# Mutating a minibinder against the putative cysteine protease YraA

Target, putative cysteine protease YraA: MPKRIMILATDGFEQSELEKPKANLESAGFETVVVSMEDGSITGWDENDWGSDVNVDLTLDEAEAQEFDALLLPGGQINPDILRMQDKAVQLVRDFNDQGKPIAAICHAPWMLVEADIVKGRTVTSWPSLRKDLANAGGNVVDQEVAQDGNLITSRNPDDIPAFSEALIEAVEKVEIPELA

Starting binder: QEEEEEEEEELDELAAYYFAQMMYYYAQADNSDGEDREEYREIARQFFEQFMERKRRKRRRRRQ

Predicted complex (target, then binder):
């Protein structure tokens, strides 16, 4: 019965943008599932050097949005740049959006939102170098610690992680429990 | 046995080199515009593919 959060990432992810929100989500009582292109593990980037490995729990070929309550997209420049070329990864982002489920993307991860074509007319933020990309995709770009527009939650950089995590946790807590309401 | 361990360590060093190169070129792309930005991203992606191939080979050896 714990809500399940997909963490979609590949090698080159920003270490703190995966591990810190993951820990925050788990402390809130949620299950996290790391999804990537291949089984095994993925290696992070910790500022200016190698990060640590994170185990892959499920591959893209196995993952379906309907089995999860929310999507977390960590940053790191290479991570989302590679993922946005994976048709299944982009389709997962669209599927989460079509189902109205929370999608949280930080740093360079909003490239996935551009590729999925879901930012038009929506208020978003990102790492500074992506802001023109978001604007060209039709987004209403802001420079804020957290930008939330319906199910989209976006943030800029590792300093935003506490607020980013809080926004995602609150959104997940509001995902309706199917039943006698 | 010991030769296999030394070979694996050399391959791990090559993977570390590829990882560092891809991160370097992504940083160059982030500080660039236009065609230079996309050129740097493409170079970084090529190093990513080399890094991934190293990971795949390491996985295959473990299974043998």
């Amino acid at each position: 019965m714990p809500k399940r959060i997909m963490i979609l990432a590949t090698d080159g992810f920003e270490q703190s943008e995966l591990e810190k929100p993951k820990a925050n989500l788990e402390s809130a009582g949620f299950e996290t599932v790391v999804v990537s292109m291949e089984d095994g593990s993925i290696t992070g980037w910790d500022e200016n050097d190698w990060g640590s490995d994170v185990n892959v729990d499920l591959t893209l070929d196995e993952a379906e949005a309907q089995e999860f309550d929310a999507l977390l997209l960590p940053g790191g420049q290479i991570n989302p740049d590679i993922l946005r070329m994976q048709d299944k990864a982009v389709q997962l982002v669209r599927d989460f959006n079509d189902q109205g489920k929370p999608i949280a993307a930080i740093c360079h991860a909003p490239w996935m939102l551009v590729e999925a074509d879901i930012v038009k007319g929506r208020t978003v933020t990102s790492w500074p170098s992506l802001r023109k990309d978001l604007a060209n995709a039709g987004g209403n770009v802001v420079d804020q610690e957290v930008a939330q527009d319906g199910n989209l939650i976006t943030s800029r950089n590792p300093d935003d992680i506490p607020a980013f995590s809080e926004a995602l946790i609150e959104a997940v807590e509001k995902v309706e429990i199917p039943e006698l309401a | 046995q010991e030769e296999e361990e030394e070979e694996e360590e050399e391959l791990d060093e090559l993977a570390a080199y590829y990882f560092a190169q891809m991160m370097y070129y992504y940083a160059q792309a982030d500080n660039s515009d236009g065609e230079d930005r996309e050129e740097y991203r493409e170079i970084a992606r090529q190093f990513f593919e080399q890094f991934m191939e190293r990971k795949r080979r390491k996985r295959r050896r473990r299974r043998q």

All structures and binding outcomes described here were predicted by computation rather than measured.

## Design 1: Asp30→Glu and Arg45→Phe

With Asp30→Glu in the binder's first helix and Arg45→Phe in its second, the modelled interaction became much stronger. Arg45 had formed a salt bridge with target Asp81, but it also sat near the like-charged target Arg84. Phe45 instead lay against target Ile78, Asp81, Ile82 and Met85, a mostly hydrophobic patch that plausibly suited a ring better than a charge.

Binder Arg41 took over the salt bridge to Asp81 and left target Trp111, while target Ile78 gained binder Met23 as a neighbour and lost binder Phe48. Glu30 touched target Gln77, as Asp30 had. Neither mutation was tested alone, so the credit belonged to the pair, and this design became the parent.

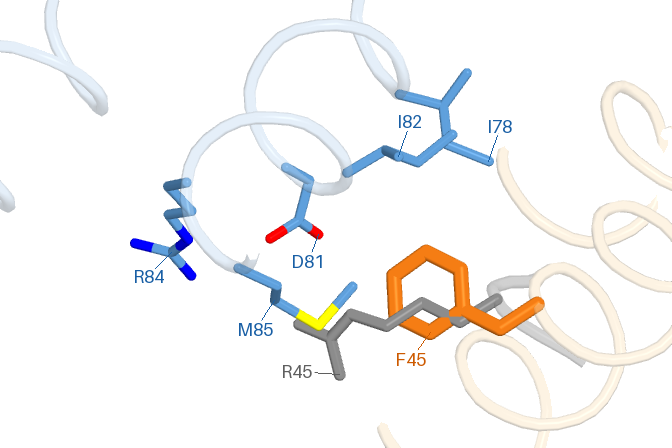
Arg45→Phe beside target Ile78, Asp81, Ile82, Arg84 and Met85, with the old side chain in gray, the new one in orange and target residues in blue. These views use one predicted model apiece and draw its polar contacts as dashes; the text counts only contacts that most of the models share.

## Design 2: Phe19→Gln and Glu30→Met

Combining Phe19→Gln with Glu30→Met gave a design that scored far below the parent. In the first helix, Phe19 had nestled against target Gly12, Thr43, Trp45 and Trp50. A polar glutamine was probably a poor substitute beside those tryptophans, while methionine removed the carboxylate near target Gln77. The variant could not be placed reliably on the target, so this reasoning rested on the parent's contacts.

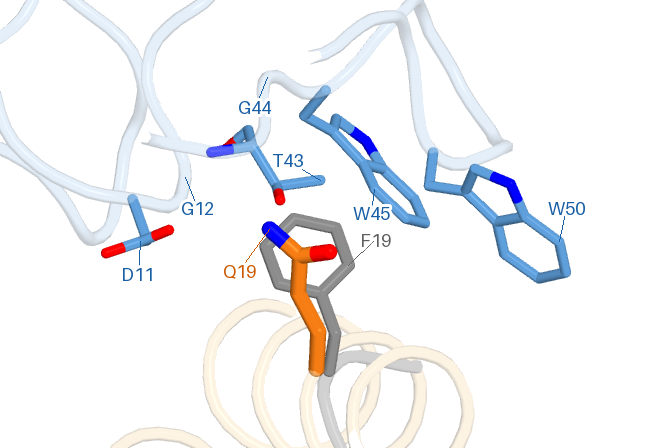
Phe19→Gln, overlaid on the parent's pose, with target Gly12, Thr43, Trp45 and Trp50.

## Design 3: Arg41→Phe and Arg56→Gln

Arg41→Phe and Arg56→Gln, both in the second helix, greatly weakened the modelled interaction and left the binding mode uncertain. Each removed a salt bridge: Arg41 had paired with target Asp81, and Arg56 with target Glu38. Any relief from removing a positive charge near target Arg84 apparently did not compensate.

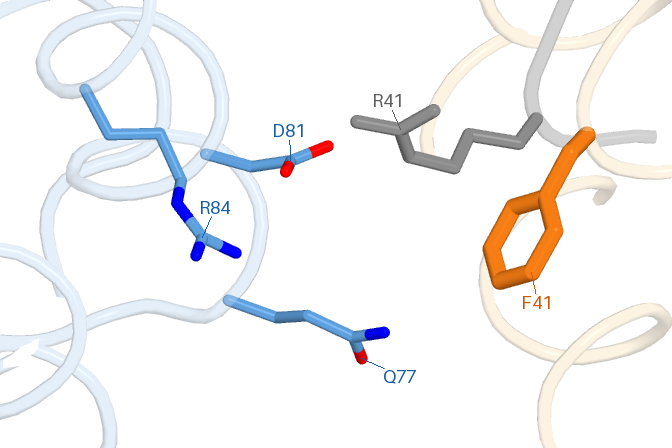
Arg41→Phe near target Gln77, Asp81 and Arg84.

## Design 4: Phe19→Trp and Lys55→Leu

The design carrying Phe19→Trp and Lys55→Leu scored far below the parent, with no dependable bound structure. Tryptophan kept position 19 aromatic but may have been too bulky beside target Trp45 and Trp50. In the second helix, leucine could replace neither Lys55's salt bridge to target Asp11 nor its hydrogen bond to the backbone of target Ser41. Either mutation could have been responsible.

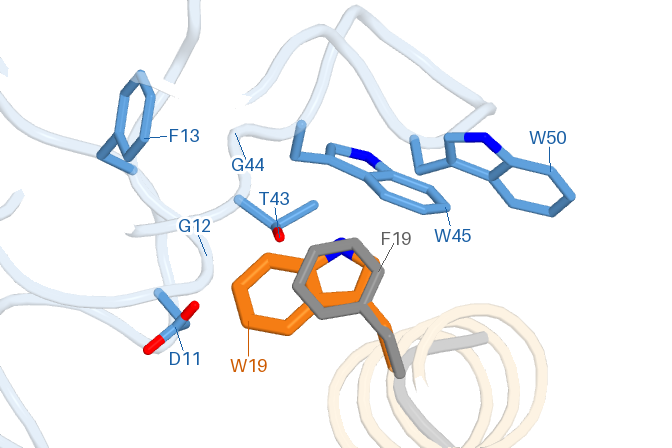
Phe19→Trp, superimposed on the parent's pose, among target Gly12, Phe13, Thr43, Trp45 and Trp50.

## Design 5: Arg56→Gln

On its own, Arg56→Gln made the modelled interaction much weaker. Arg56 had both rested against target Glu38 and paired with its charge. Glutamine can donate hydrogen bonds, but it is shorter and neutral, so the lost salt bridge was a likely cause, although no clear pose emerged. This mutation alone was thus enough for a large drop like that in design 3, leaving the effect of Arg41→Phe unresolved.

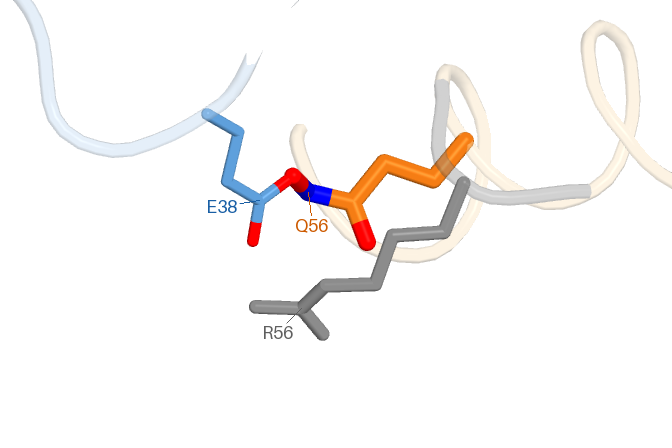
Arg56→Gln next to target Glu38.

## Design 6: Phe51→Leu

Phe51→Leu put the design far below the parent. This second-helix ring had touched only target Asp11 in the parent, which hardly explained so large a drop, and the variant's placement was too uncertain to help. The ring may have supplied shape or support within the binder that leucine could not.

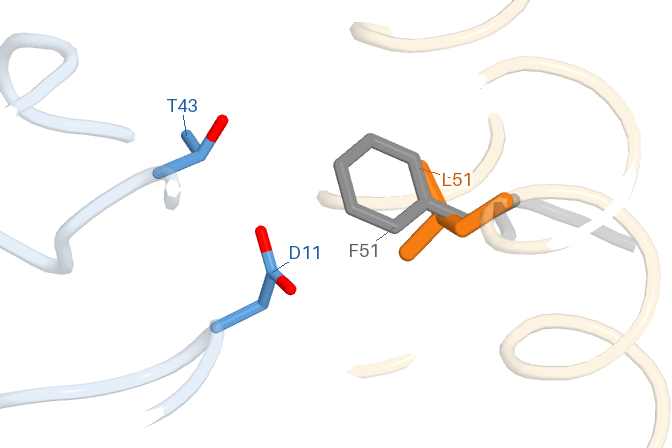
Phe51→Leu, overlaid on the parent's pose, with target Asp11 and Thr43.

## Design 7: Arg56→Glu

After Arg56→Glu, the modelled interaction was far weaker, and no convincing complex was predicted. In the parent's arrangement, the new carboxylate would have faced target Glu38, turning attraction into repulsion. Together with the glutamine result, this suggested that position 56 needed a positive charge, and perhaps arginine's reach too.

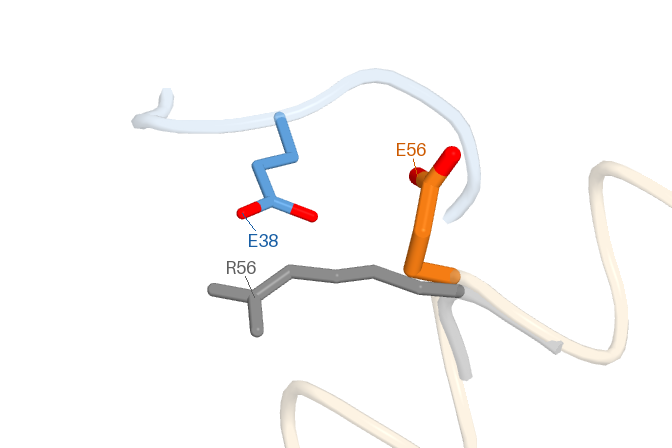
Arg56→Glu, placed in the parent's pose, beside target Glu38.

## Design 8: Phe51→Leu and Arg59→Lys

Pairing Phe51→Leu with Arg59→Lys produced a design that scored far below the parent and lacked a trustworthy pose. Late in the second helix, Arg59 had formed salt bridges with target Glu38 and Asp39 and a hydrogen bond to the Asp39 backbone. Lysine kept the charge but lacked the broad guanidinium group that readily spans several partners. Since Phe51→Leu had already caused a large drop alone, the cost of lysine could not be judged.

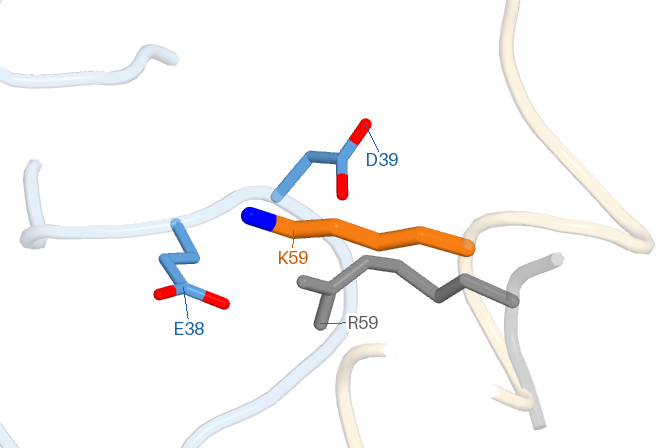
Arg59→Lys, superimposed on the parent's pose, near target Glu38 and Asp39.

## Design 9: Phe45→Met and Phe48→Leu

Phe45→Met together with Phe48→Leu weakened the modelled interaction sharply. The two rings sat a helical turn apart, with Phe45 covering the patch around target Ile82 and Met85, and Phe48 meeting target Met37 and Ile82. Both replacements were hydrophobic, so ring size or flatness probably mattered at one position at least. There was no reliable pose to show which.

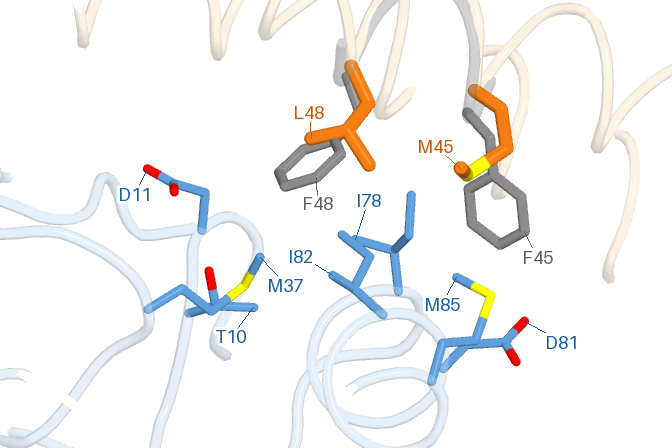
Phe45→Met and Phe48→Leu, overlaid on the parent's pose, with target Met37, Ile78, Asp81, Ile82 and Met85.

## Design 10: Lys55→Asn

With Lys55→Asn, the design scored far below the parent, and its position on the target was unresolved. Neutral asparagine could not form the salt bridge with target Asp11 and was probably too short to reach the backbone of target Ser41. The same loss of charge and reach could have contributed to the result with leucine in design 4.

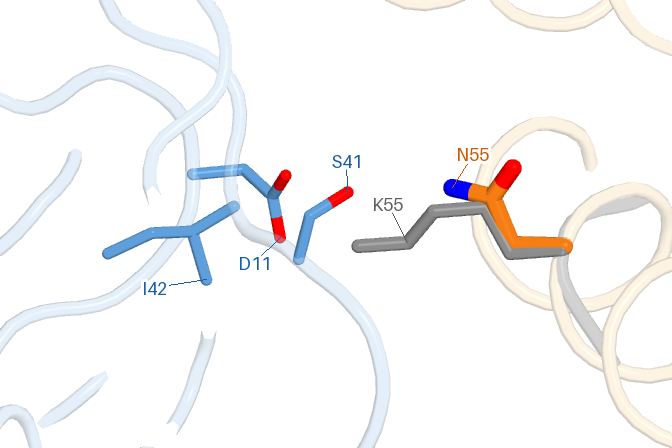
Lys55→Asn, placed in the parent's pose, near target Asp11, Ser41 and Ile42.

## Design 11: Ala27→Asn and Phe48→Asn

Introducing Ala27→Asn and Phe48→Asn left the modelled interaction much weaker, without a well-defined complex. Ala27, in the first helix, had made no consistent target contact, whereas Phe48 had covered target Met37 and Ile82. A small amide likely matched that nonpolar surface poorly. Asparagine is also a weak helix former, so either mutation might have destabilized the binder.

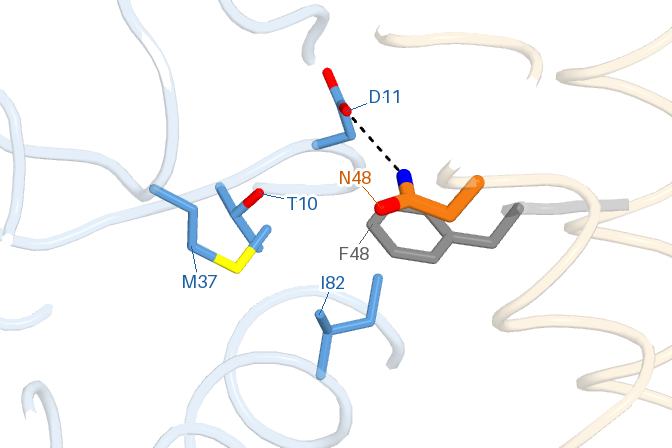
Phe48→Asn with target Thr10, Asp11, Met37 and Ile82.

## Design 12: Phe19→Leu

The single mutation Phe19→Leu scored below the parent. Leu19 still touched target Trp50 and made a backbone hydrogen bond with it, but the contacts with target Gly12, Thr43 and Trp45 disappeared. Binder Phe45 also lost its contacts with target Ile78 and Asp81. Leucine seemed to fill the site only partly. Phenylalanine looked the best fit of the residues tried here, though glutamine and tryptophan had each come with a second mutation.

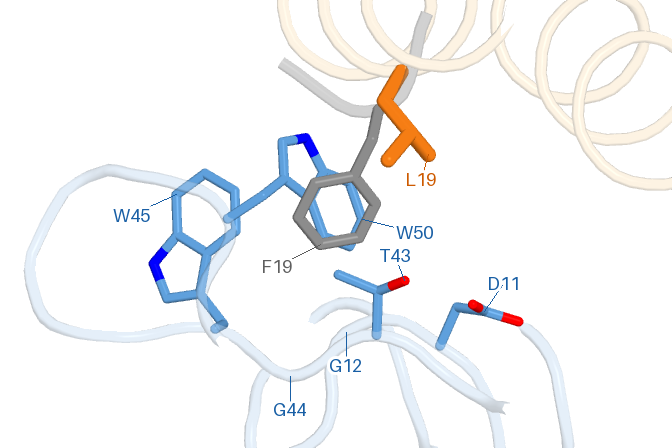
Phe19→Leu beside target Gly12, Thr43, Trp45 and Trp50.

## Design 13: Tyr26→Ala

Tyr26→Ala, in the first helix, strengthened the modelled interaction. Tyr26 had lain against target Gln77, Ile78 and Asp81 and formed a hydrogen bond with Asp81. Ala26 kept only the Ile78 contact, but binder Glu30 gained a hydrogen bond to target His108. Removing the ring may have let this end of the helix settle more comfortably, and alanine's helix preference may also have helped. This design replaced design 1 as the parent.

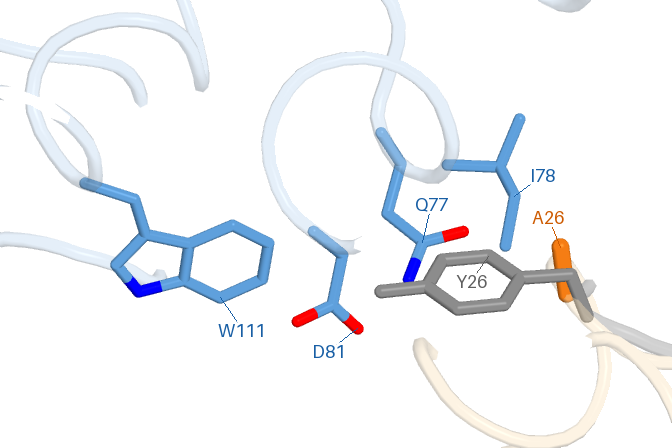
Tyr26→Ala near target Gln77, Ile78, Asp81 and Trp111.

## Design 14: Ala16→Phe and Arg41→Tyr

Adding Ala16→Phe and Arg41→Tyr dropped the design far below the new parent. Ala16, in the first helix, had only grazed target Trp50, and a phenyl ring may not have fitted there. Tyrosine at position 41 gave up the salt bridge to target Asp81. The predicted placement was unreliable, and the two effects could not be separated.

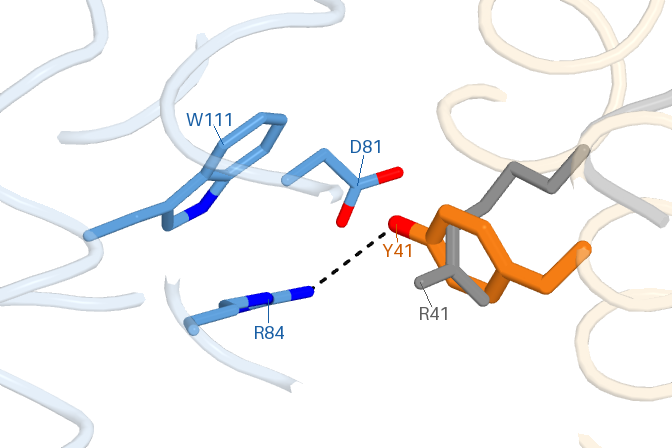
Arg41→Tyr with target Asp81, Arg84 and Trp111.

## Design 15: Met23→Tyr and Ala26→Leu

With Met23→Tyr and Ala26→Leu, the modelled interaction became far weaker, and no credible pose was found. Flexible Met23 had fitted against target Trp45 and Ile78, where a rigid ring may have been hard to accommodate. Leucine returned bulk to position 26, also beside Ile78. Size there was unlikely to be the whole explanation, since the earlier parent had carried a tyrosine.

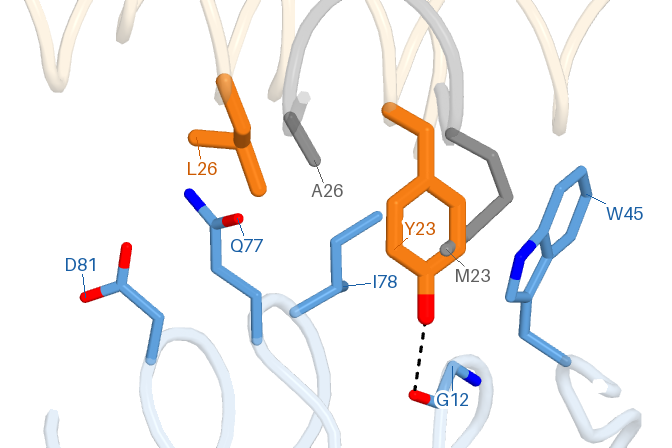
Met23→Tyr and Ala26→Leu beside target Gly12, Trp45, Gln77, Ile78 and Asp81.

## Design 16: Ala15→Ile and Glu49→Asp

The combination of Ala15→Ile in the first helix and Glu49→Asp in the second scored above the parent. Neither position touched the target consistently, before or after. Binder Met23 gained a contact with target Gly12, which hinted at a small shift in seating, but the contacts did not really explain the improvement. Both mutations were kept.

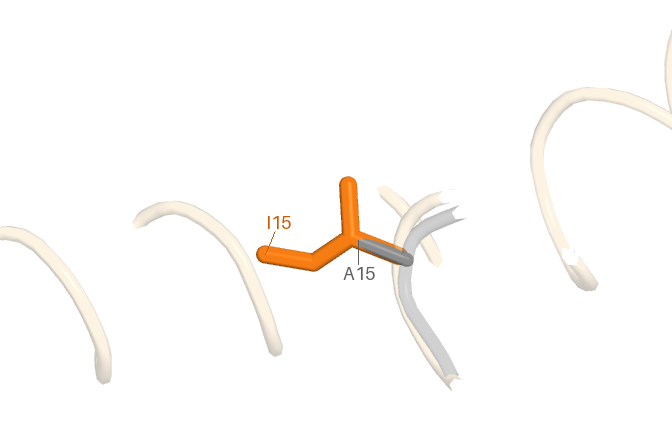
Ala15→Ile, with no target residue near enough to be drawn.

## The resulting binder: Ala15→Ile, Tyr26→Ala, Asp30→Glu, Arg45→Phe and Glu49→Asp

Design 16 was the best overall and scored far above the starting binder. In its confidently predicted interface, Glu30 touched target Gln77 and formed hydrogen bonds with target His108, Trp127 and Ser129.

Final binder: QEEEEEEEEELDELIAYYFAQMMYYAAQAENSDGEDREEYREIAFQFFDQFMERKRRKRRRRRQ

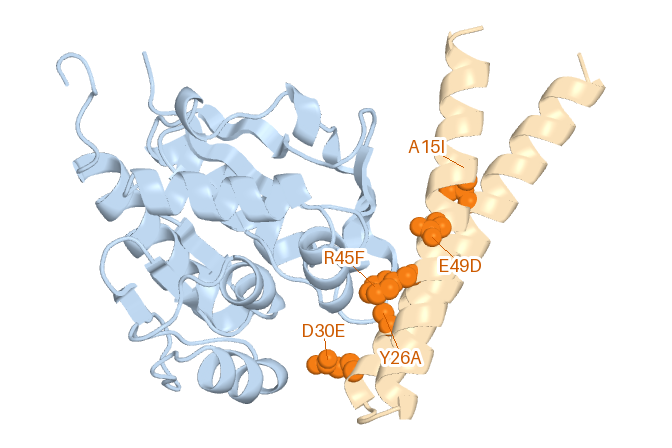
The final complex, with the target in pale blue, the binder in pale orange and side chains that differ from the start as orange spheres.

## What YraA wants from a binder

The predictions favored a hydrophobic centre built on phenylalanines: binder Phe19 against target Trp45 and Trp50, Phe45 and Phe48 over the surface around target Ile82, and Phe51 beside target Asp11. Binder Met22, Met23 and a small Ala26 covered target Ile78, while Glu30 offered a hydrogen-bonding carboxylate nearby.

They also favored long, positive side chains facing the target's acids. The evidence was clearest for binder Lys55 with target Asp11 and binder Arg56 with target Glu38. Binder Arg41, Arg59 and Arg63 made further salt bridges, though none was tested alone.

The changes to avoid, by these predictions, were removing the positive charge at binder position 55 or 56 and shrinking Phe19 or Phe51 to leucine. Paired mutations also argued, less directly, against replacing the rings at 45 and 48 or adding bulk at 16, 19 and 23.